Engineer: The target is the prophage integrase IntA from Gammaproteobacteria, possibly a single domain of it: MGARATRLSDLKIKAAKPKDKDYTLTDGDGLQLRVRTNGSRLWNFNYIHPVTKKRINMGLGTFPELSLAHARKRTVEARELVAQGLGPKEQRDADRPAKKAATEHTFQNLATD

The starting design is a 63-residue minibinder: SEEIEETIRQLRFRLEMADSWANPDDDEDSDFNDSPAFQRAQAEQYAEEAAETLDELIELLNA

Predicted complex (target, then binder):
Amino acid sequence: MGARATRLSDLKIKAAKPKDKDYTLTDGDGLQLRVRTNGSRLWNFNYIHPVTKKRINMGLGTFPELSLAHARKRTVEARELVAQGLGPKEQRDADRPAKKAATEHTFQNLATD
Amino acid sequence: SEEIEETIRQLRFRLEMADSWANPDDDEDSDFNDSPAFQRAQAEQYAEEAAETLDELIELLNA
Repeated sequence: MGARATRLSDLKIKAAKPKDKDYTLTDGDGLQLRVRTNGSRLWNFNYIHPVTKKRINMGLGTFPELSLAHARKRTVEARELVAQGLGPKEQRDADRPAKKAATEHTFQNLATD
Repeated sequence: SEEIEETIRQLRFRLEMADSWANPDDDEDSDFNDSPAFQRAQAEQYAEEAAETLDELIELLNA
């Protein structure tokens, strides 16, 4: 008898109380909500990096500042990048000028594809 | 079609996630792995989602 694998809802998130240890609630398609012992609730996108094949956890923001609907939209956008063979965390970092220059020197190996 | 191709990409994502959570032997000391029980639940959820996506794909192919 497995628990029904259901996506999150505002009701379910609001009912999730801090515990003695951090724990994670899963929405699906990579979206997770981490409930910290101090009560913070952090949105994360969990995915397999398309090049390195490592499981990556990418922070998206905090609940309730980032709503469930907006967190889902961000994961859709990030998952589309993964499908294109791009790392969404690296793409977000590349939008910053100083980091972008360093990243371009490191990331050039995909040009031969 | 674009809808079929998107469904295939979604299926691939869910299958890869299920496999990764079922075989957590590389850098698994992430704060986000929690426990072996959590890891199994993740693998099961992604596998269930993949099965749903496969059913959707079959419907699209039979339409």

What does the site look like?

Analyst: Every structure and outcome here is a prediction, with no binding measurements behind it. The binder has two helices joined by a loop. On helix 1, F13 lies against target D29, G30, F45, Y47 and R79, and M17 against target N46, Y47 and I48. Binder R14 pairs with target D29, while S20 and W21 hydrogen-bond to target R55 and N46, respectively. The loop reaches target K54 and R34, and helix 2 covers target T24 and T26.

Engineer: What comes of the loop edits D31N, F32Y and D34S?

Analyst: They are predicted to be neutral. Binder N31 gains a hydrogen bond to target R55, the ring at 32 moves from target R34 to N57, and position 34 stays unengaged. The start remains the running best.

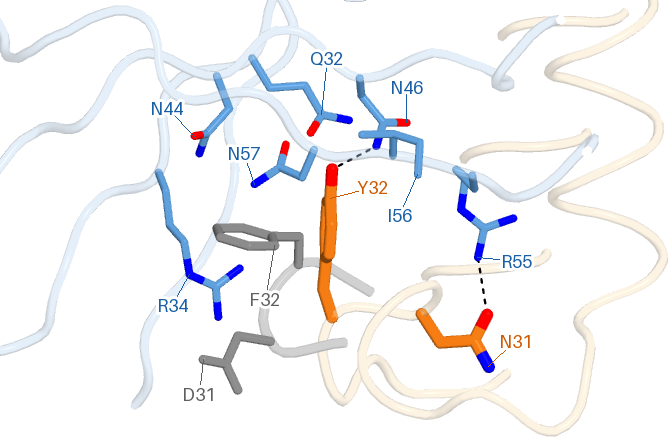
F32Y and D31N near target R34, R55 and N57, with old side chains gray, new ones orange and target residues blue. Each close-up shows one of several predicted models, with close polar atoms joined by dashes; the description keeps to bonds found in a majority of the models.

Engineer: And R9L in helix 1 with D27W in the loop?

Analyst: That variant is less likely to bind, by the model, and cannot be placed reliably. Binder R9 originally touches target A83, and binder D27 pairs with target K54. Trading that charge pair for a bulky ring may be the cost.

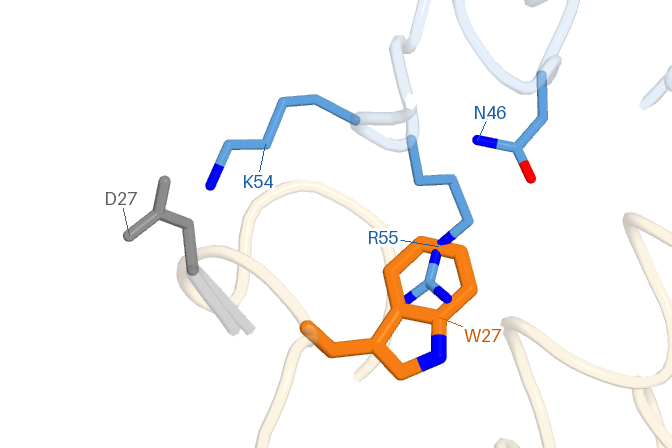
D27W, superimposed beside target N46, K54 and R55.

Engineer: What about E28D in the loop and E49D in helix 2?

Analyst: They are predicted to strengthen binding greatly. Binder E28 only grazes target R55, whereas D28 lies against it, forms a salt bridge and hydrogen-bonds to its backbone. Binder D49 stays near the like charge of target D29, and binder Q42 loses its packing against target T26. The shorter acid at 28 plausibly fits better, though neither edit is isolated. Both enter the running best.

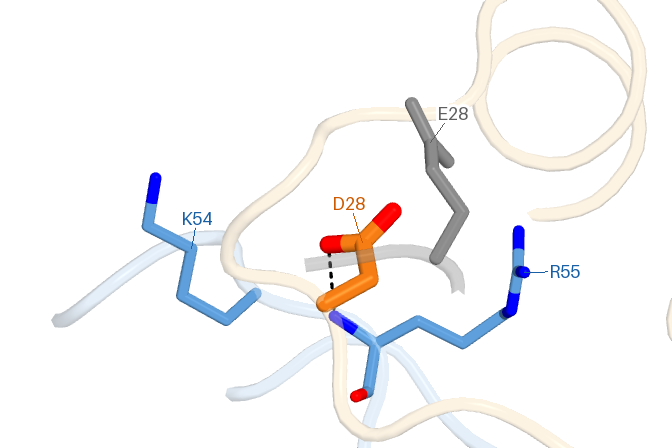
E28D, superimposed beside target K54 and R55.

Engineer: How does F13I fare with Y46F and D49L in helix 2?

Analyst: The set is predicted to destabilize the complex severely. The pose shifts, and I13 meets target V82 and A83 instead of the phenylalanine's broad patch. Binder F46 lacks the hydroxyl for bonding to the backbone of target G30, and both it and L49 lie against target D29, probably poor company for a charge.

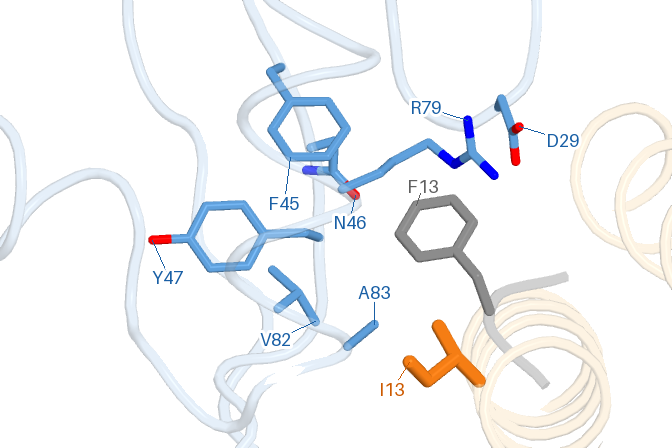
F13I among target F45, Y47, R79, V82 and A83.

Engineer: Take E16F in helix 1 with D31S in the loop.

Analyst: By the model, binding is far less likely, and no dependable pose emerges. Binder E16 only brushes target I48 and K53, and binder D31 has no steady partner, so the old contacts do not explain the drop.

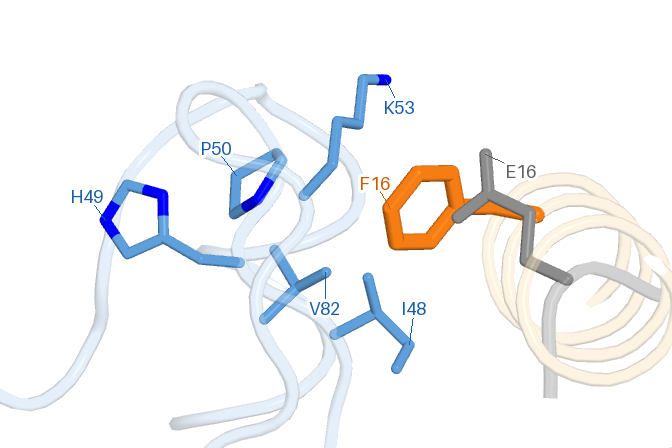
E16F near target I48, P50 and K53.

Engineer: What do D25N in the loop and E52A in helix 2 do?

Analyst: Their predicted effect is neutral, so neither is kept. Position 25 gives up a salt bridge to target K54, which suggests that pair is dispensable. Position 52 has no lasting contact either way.

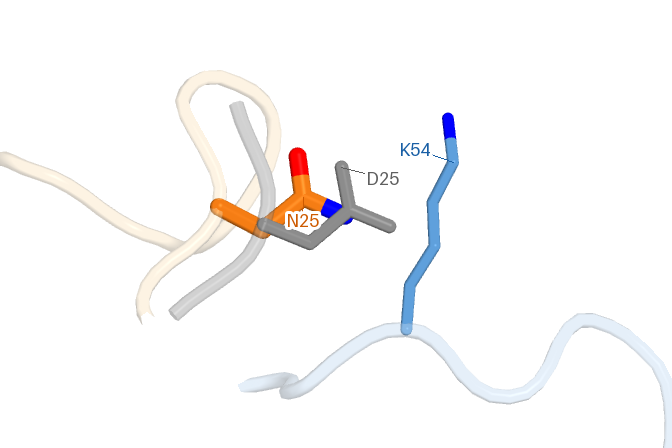
D25N beside target K54.

Engineer: And R14E, F32I and E44R, one in each segment?

Analyst: Together they are predicted to be strongly deleterious. Reversing the charge at 14 swaps its partner from target D29 to target R4. The pose shifts, and binder F13 loses target F45 and R79. Binder I32 still touches target R34 and adds L42, while position 44 stays free. The charge reversal may pull helix 1 out of place.

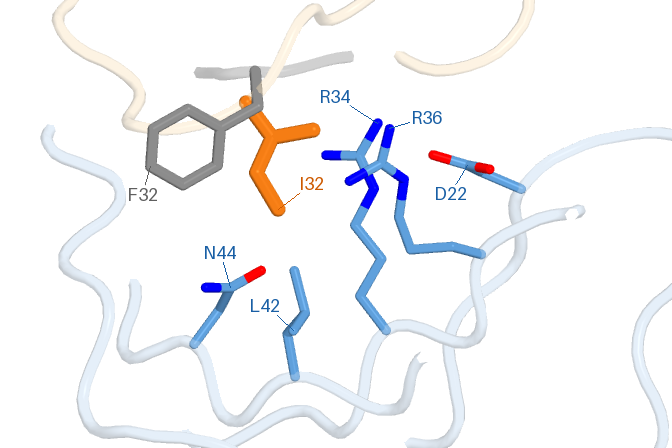
F32I, superimposed near target D22, R34 and L42.

Engineer: Suppose helix 1 takes M17W and the loop F32R.

Analyst: Predicted binding weakens sharply, with no trustworthy placement. Tryptophan may be too bulky where flexible methionine fits against target N46, Y47 and I48. Arginine at 32 would also bring a positive charge to where the ring meets target R34.

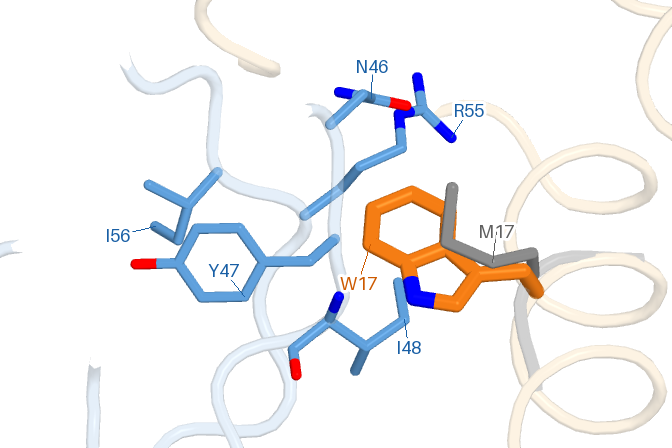
M17W, superimposed near target N46, Y47 and I48.

Engineer: What about M17S, with Q45E in helix 2?

Analyst: This pair is predicted to destabilize the complex greatly. Serine loses all of methionine's packing, and binder W21 and D28 lose hydrogen bonds to target N46 and R55. Position 45 leaves target A5 and only skims T26. Position 17 seems to need nonpolar reach without excess bulk, though both its replacements come with other edits.

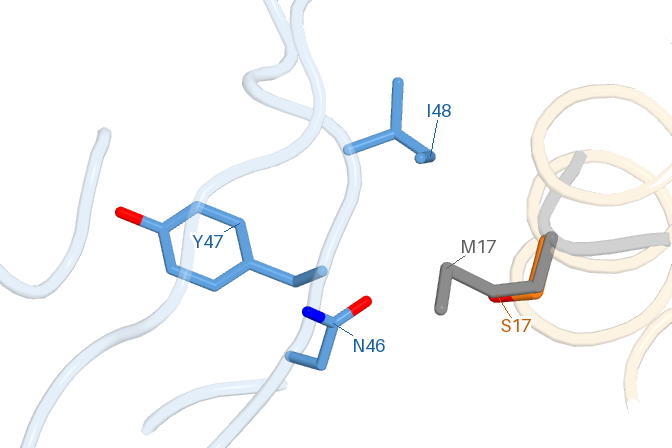
M17S beside target N46, Y47 and I48.

Engineer: How do S20A, D27E and E52Y turn out?

Analyst: They are predicted to weaken binding. On helix 1, A20 still touches target I48, but both hydrogen bonds to target R55 disappear. Binder E27 keeps the bridge to target K54, and binder Y52 gains contact with target R4, so the missing serine hydroxyl is the likeliest cause.

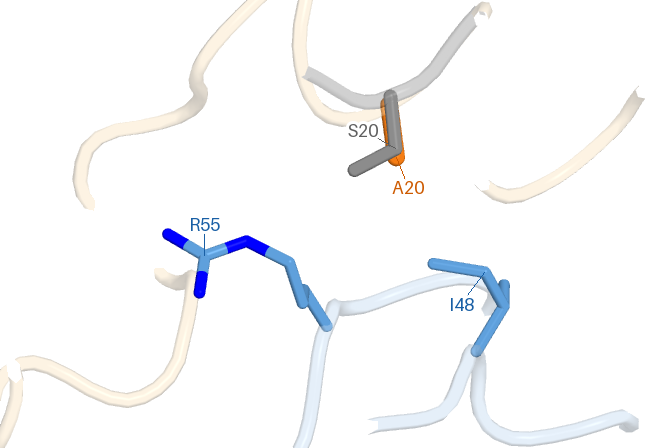
S20A beside target I48 and R55.

Engineer: And F13I paired with D49N?

Analyst: The model makes this variant less likely to bind. Binder N49 sheds the charge conflict and hydrogen-bonds to target T26, but I13 retains only target D29 and R79. The pose shifts and binder R14 loses its salt bridge. Both isoleucine variants lose target F45 and Y47, suggesting that a flat ring helps seat the helix.

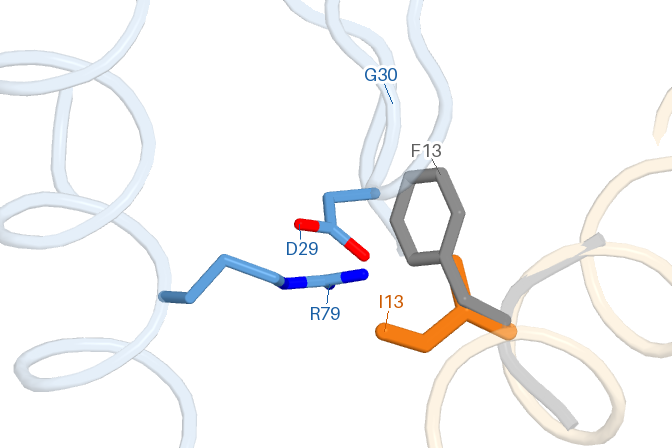
F13I, superimposed near target D29, G30 and R79.

Engineer: What happens with Q45Y and D49P in helix 2?

Analyst: The prediction is deleterious. Binder Y45 trades target A5 for A3, R4, T26 and G28, and bonds to the backbone of target D27. However, P49 has no steady partner, and binder W21 loses its bond to target N46. Proline lacks the amide hydrogen a helix needs, so distortion may outweigh the added contacts.

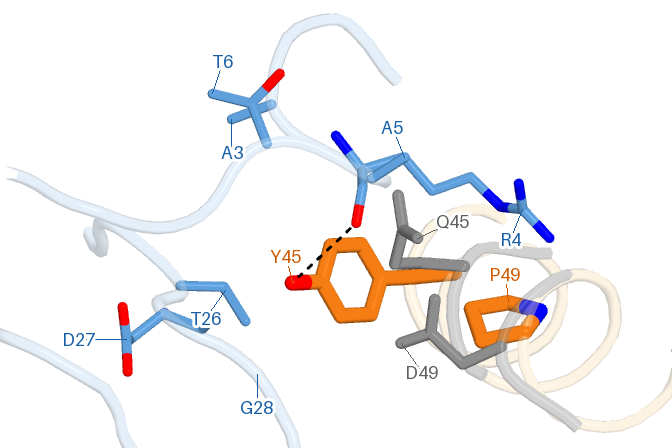
Q45Y and D49P near target A3, R4, T26 and D27.

Engineer: And E48P with E52D, on the same helix?

Analyst: They are predicted to destabilize the complex. The salt bridge to target R4 passes from binder position 48 to 52, and binder D25 loses target K54. Since R4 keeps a partner, a helical proline is again a reasonable suspect.

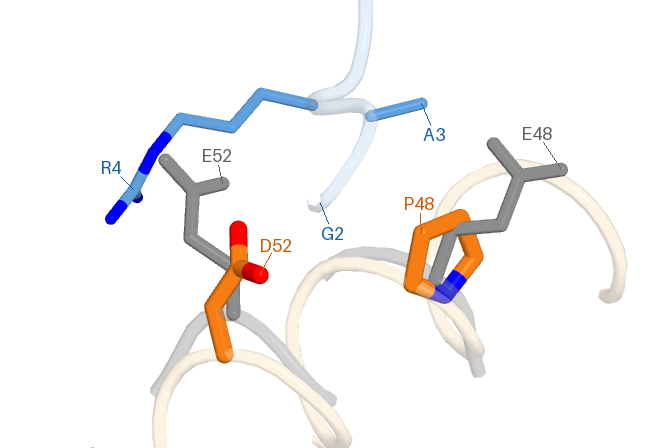
E48P and E52D near target G2, A3 and R4.

Engineer: What of R9A in helix 1 and D34E in the loop?

Analyst: These are predicted to be beneficial, and both join the running best. Binder A9 has less contact with target A83 than arginine does, and E34 has no steady partner, so the edited sites offer little explanation. Elsewhere, binder E16 gains packing against target I48 and a bridge to K53, and binder D29 meets target I56.

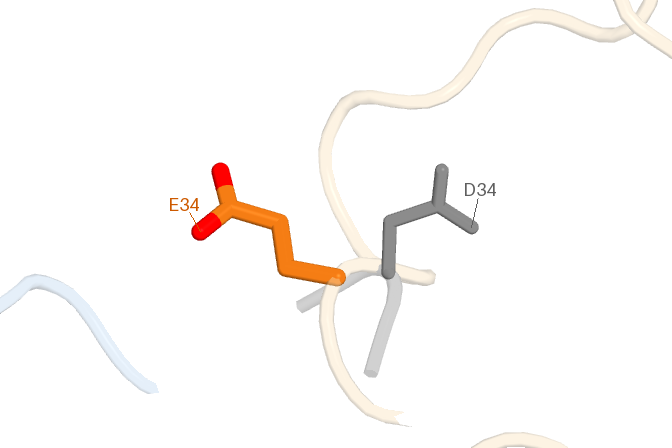
D34E, with no target residue close enough to draw.

Engineer: How about D27S and D31E in the loop, plus D49E?

Analyst: Binding is predicted to weaken. Binder S27 keeps little of the contact with target K54, position 31 loses a salt bridge to target R34, and E49 remains near target D29. Binder D28 and D29 also lose bonds to the target backbone at R55 and N57, which suggests a loosened loop.

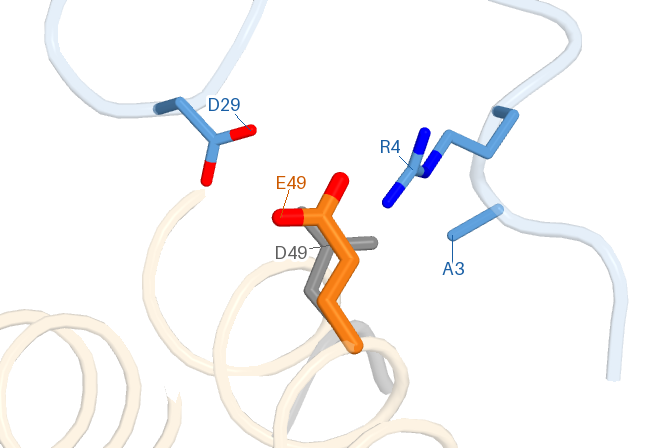
D49E near target A3, R4 and D29.

Engineer: Consider P24G in the loop with E52A and E59D in helix 2.

Analyst: This variant is more likely to bind, by the model, and becomes the running best. None of the new residues holds the target, and the old E52 only grazes target R4. The loop rearranges, though: binder D25 bonds through its backbone to target R55, binder D27 bonds to target N46, and binder D28 gives up some earlier contacts with R55. Glycine's flexibility may allow this, but it is not tested alone.

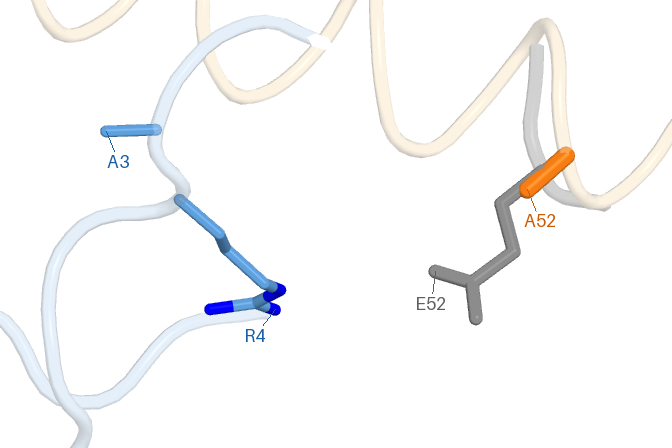
E52A near target A3 and R4.

Engineer: What follows from R14Y, D28E and D49E?

Analyst: They are predicted to be highly deleterious, and the binder sits differently. Tyrosine cannot replace the salt bridge to target D29. Binder D28 by now engages target R55, I56, N57 and K89, whereas E28 merely brushes K54. Position 49 exchanges its bridge to target R4 for contact with T26. Any of these losses could contribute.

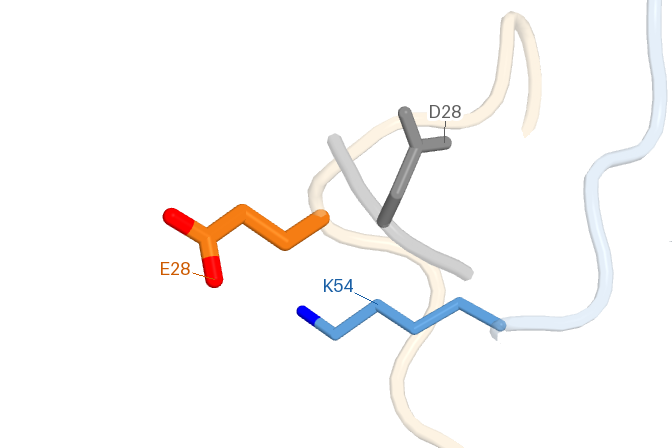
D28E, superimposed beside target K54.

Engineer: And D25I in the loop with D49E?

Analyst: The pair is predicted to weaken binding. Binder I25 keeps the backbone bond to target R55, but E49 loses the bridge to target R4 while staying near target D29. Binder D28 also loses its bond to target N57. The longer acid may retain the repulsion without the compensating attraction.

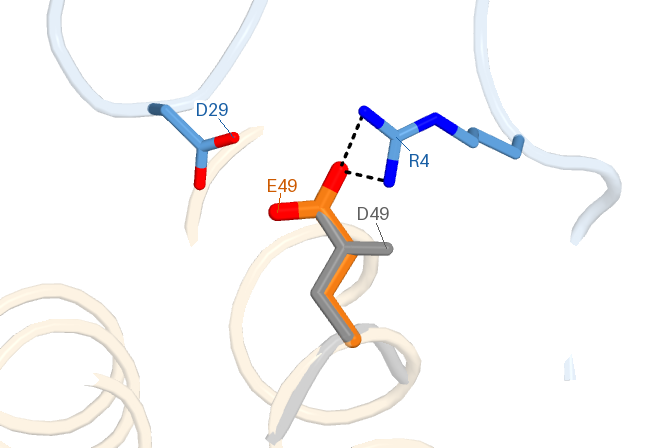
D49E near target R4 and D29.

Engineer: Which design is best overall?

Analyst: The one carrying R9A, P24G, E28D, D34E, E49D, E52A and E59D, which the model finds far more likely to bind than the start: SEEIEETIAQLRFRLEMADSWANGDDDDDSDFNESPAFQRAQAEQYAEDAAATLDELIDLLNA

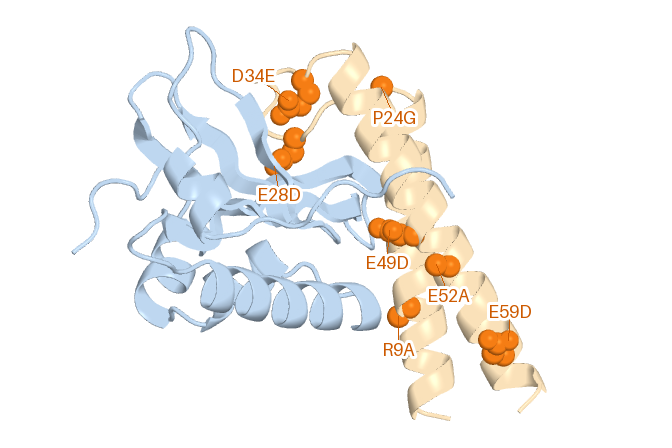
The final complex, with the target pale blue, the binder pale orange and side chains that differ from the start as orange spheres.

Engineer: So what does this target want from a binder?

Analyst: On helix 1, the predictions favor an aromatic F13 against target F45, Y47 and R79, and a flexible, nonpolar M17 against target N46 through I48. Around them, binder R14 and E16 pair with target D29 and K53, while binder S20 and W21 hydrogen-bond to target R55 and N46.

In the loop, they favor short acids at 27 and 28 along target R55 through N57, perhaps helped by glycine at 24, with a ring at 32 and glutamate at 34 beside target R34. On helix 2, F38 covers target T24 and T26, Y46 bonds to target G30, and D49 pairs with target R4.

They disfavor resizing 17, removing the ring at 13, the positive charge at 14 or the hydroxyl at 20, lengthening the acids at 28 and 49, and putting proline in helix 2. Because every variant combines edits, each of these single-position preferences is an inference.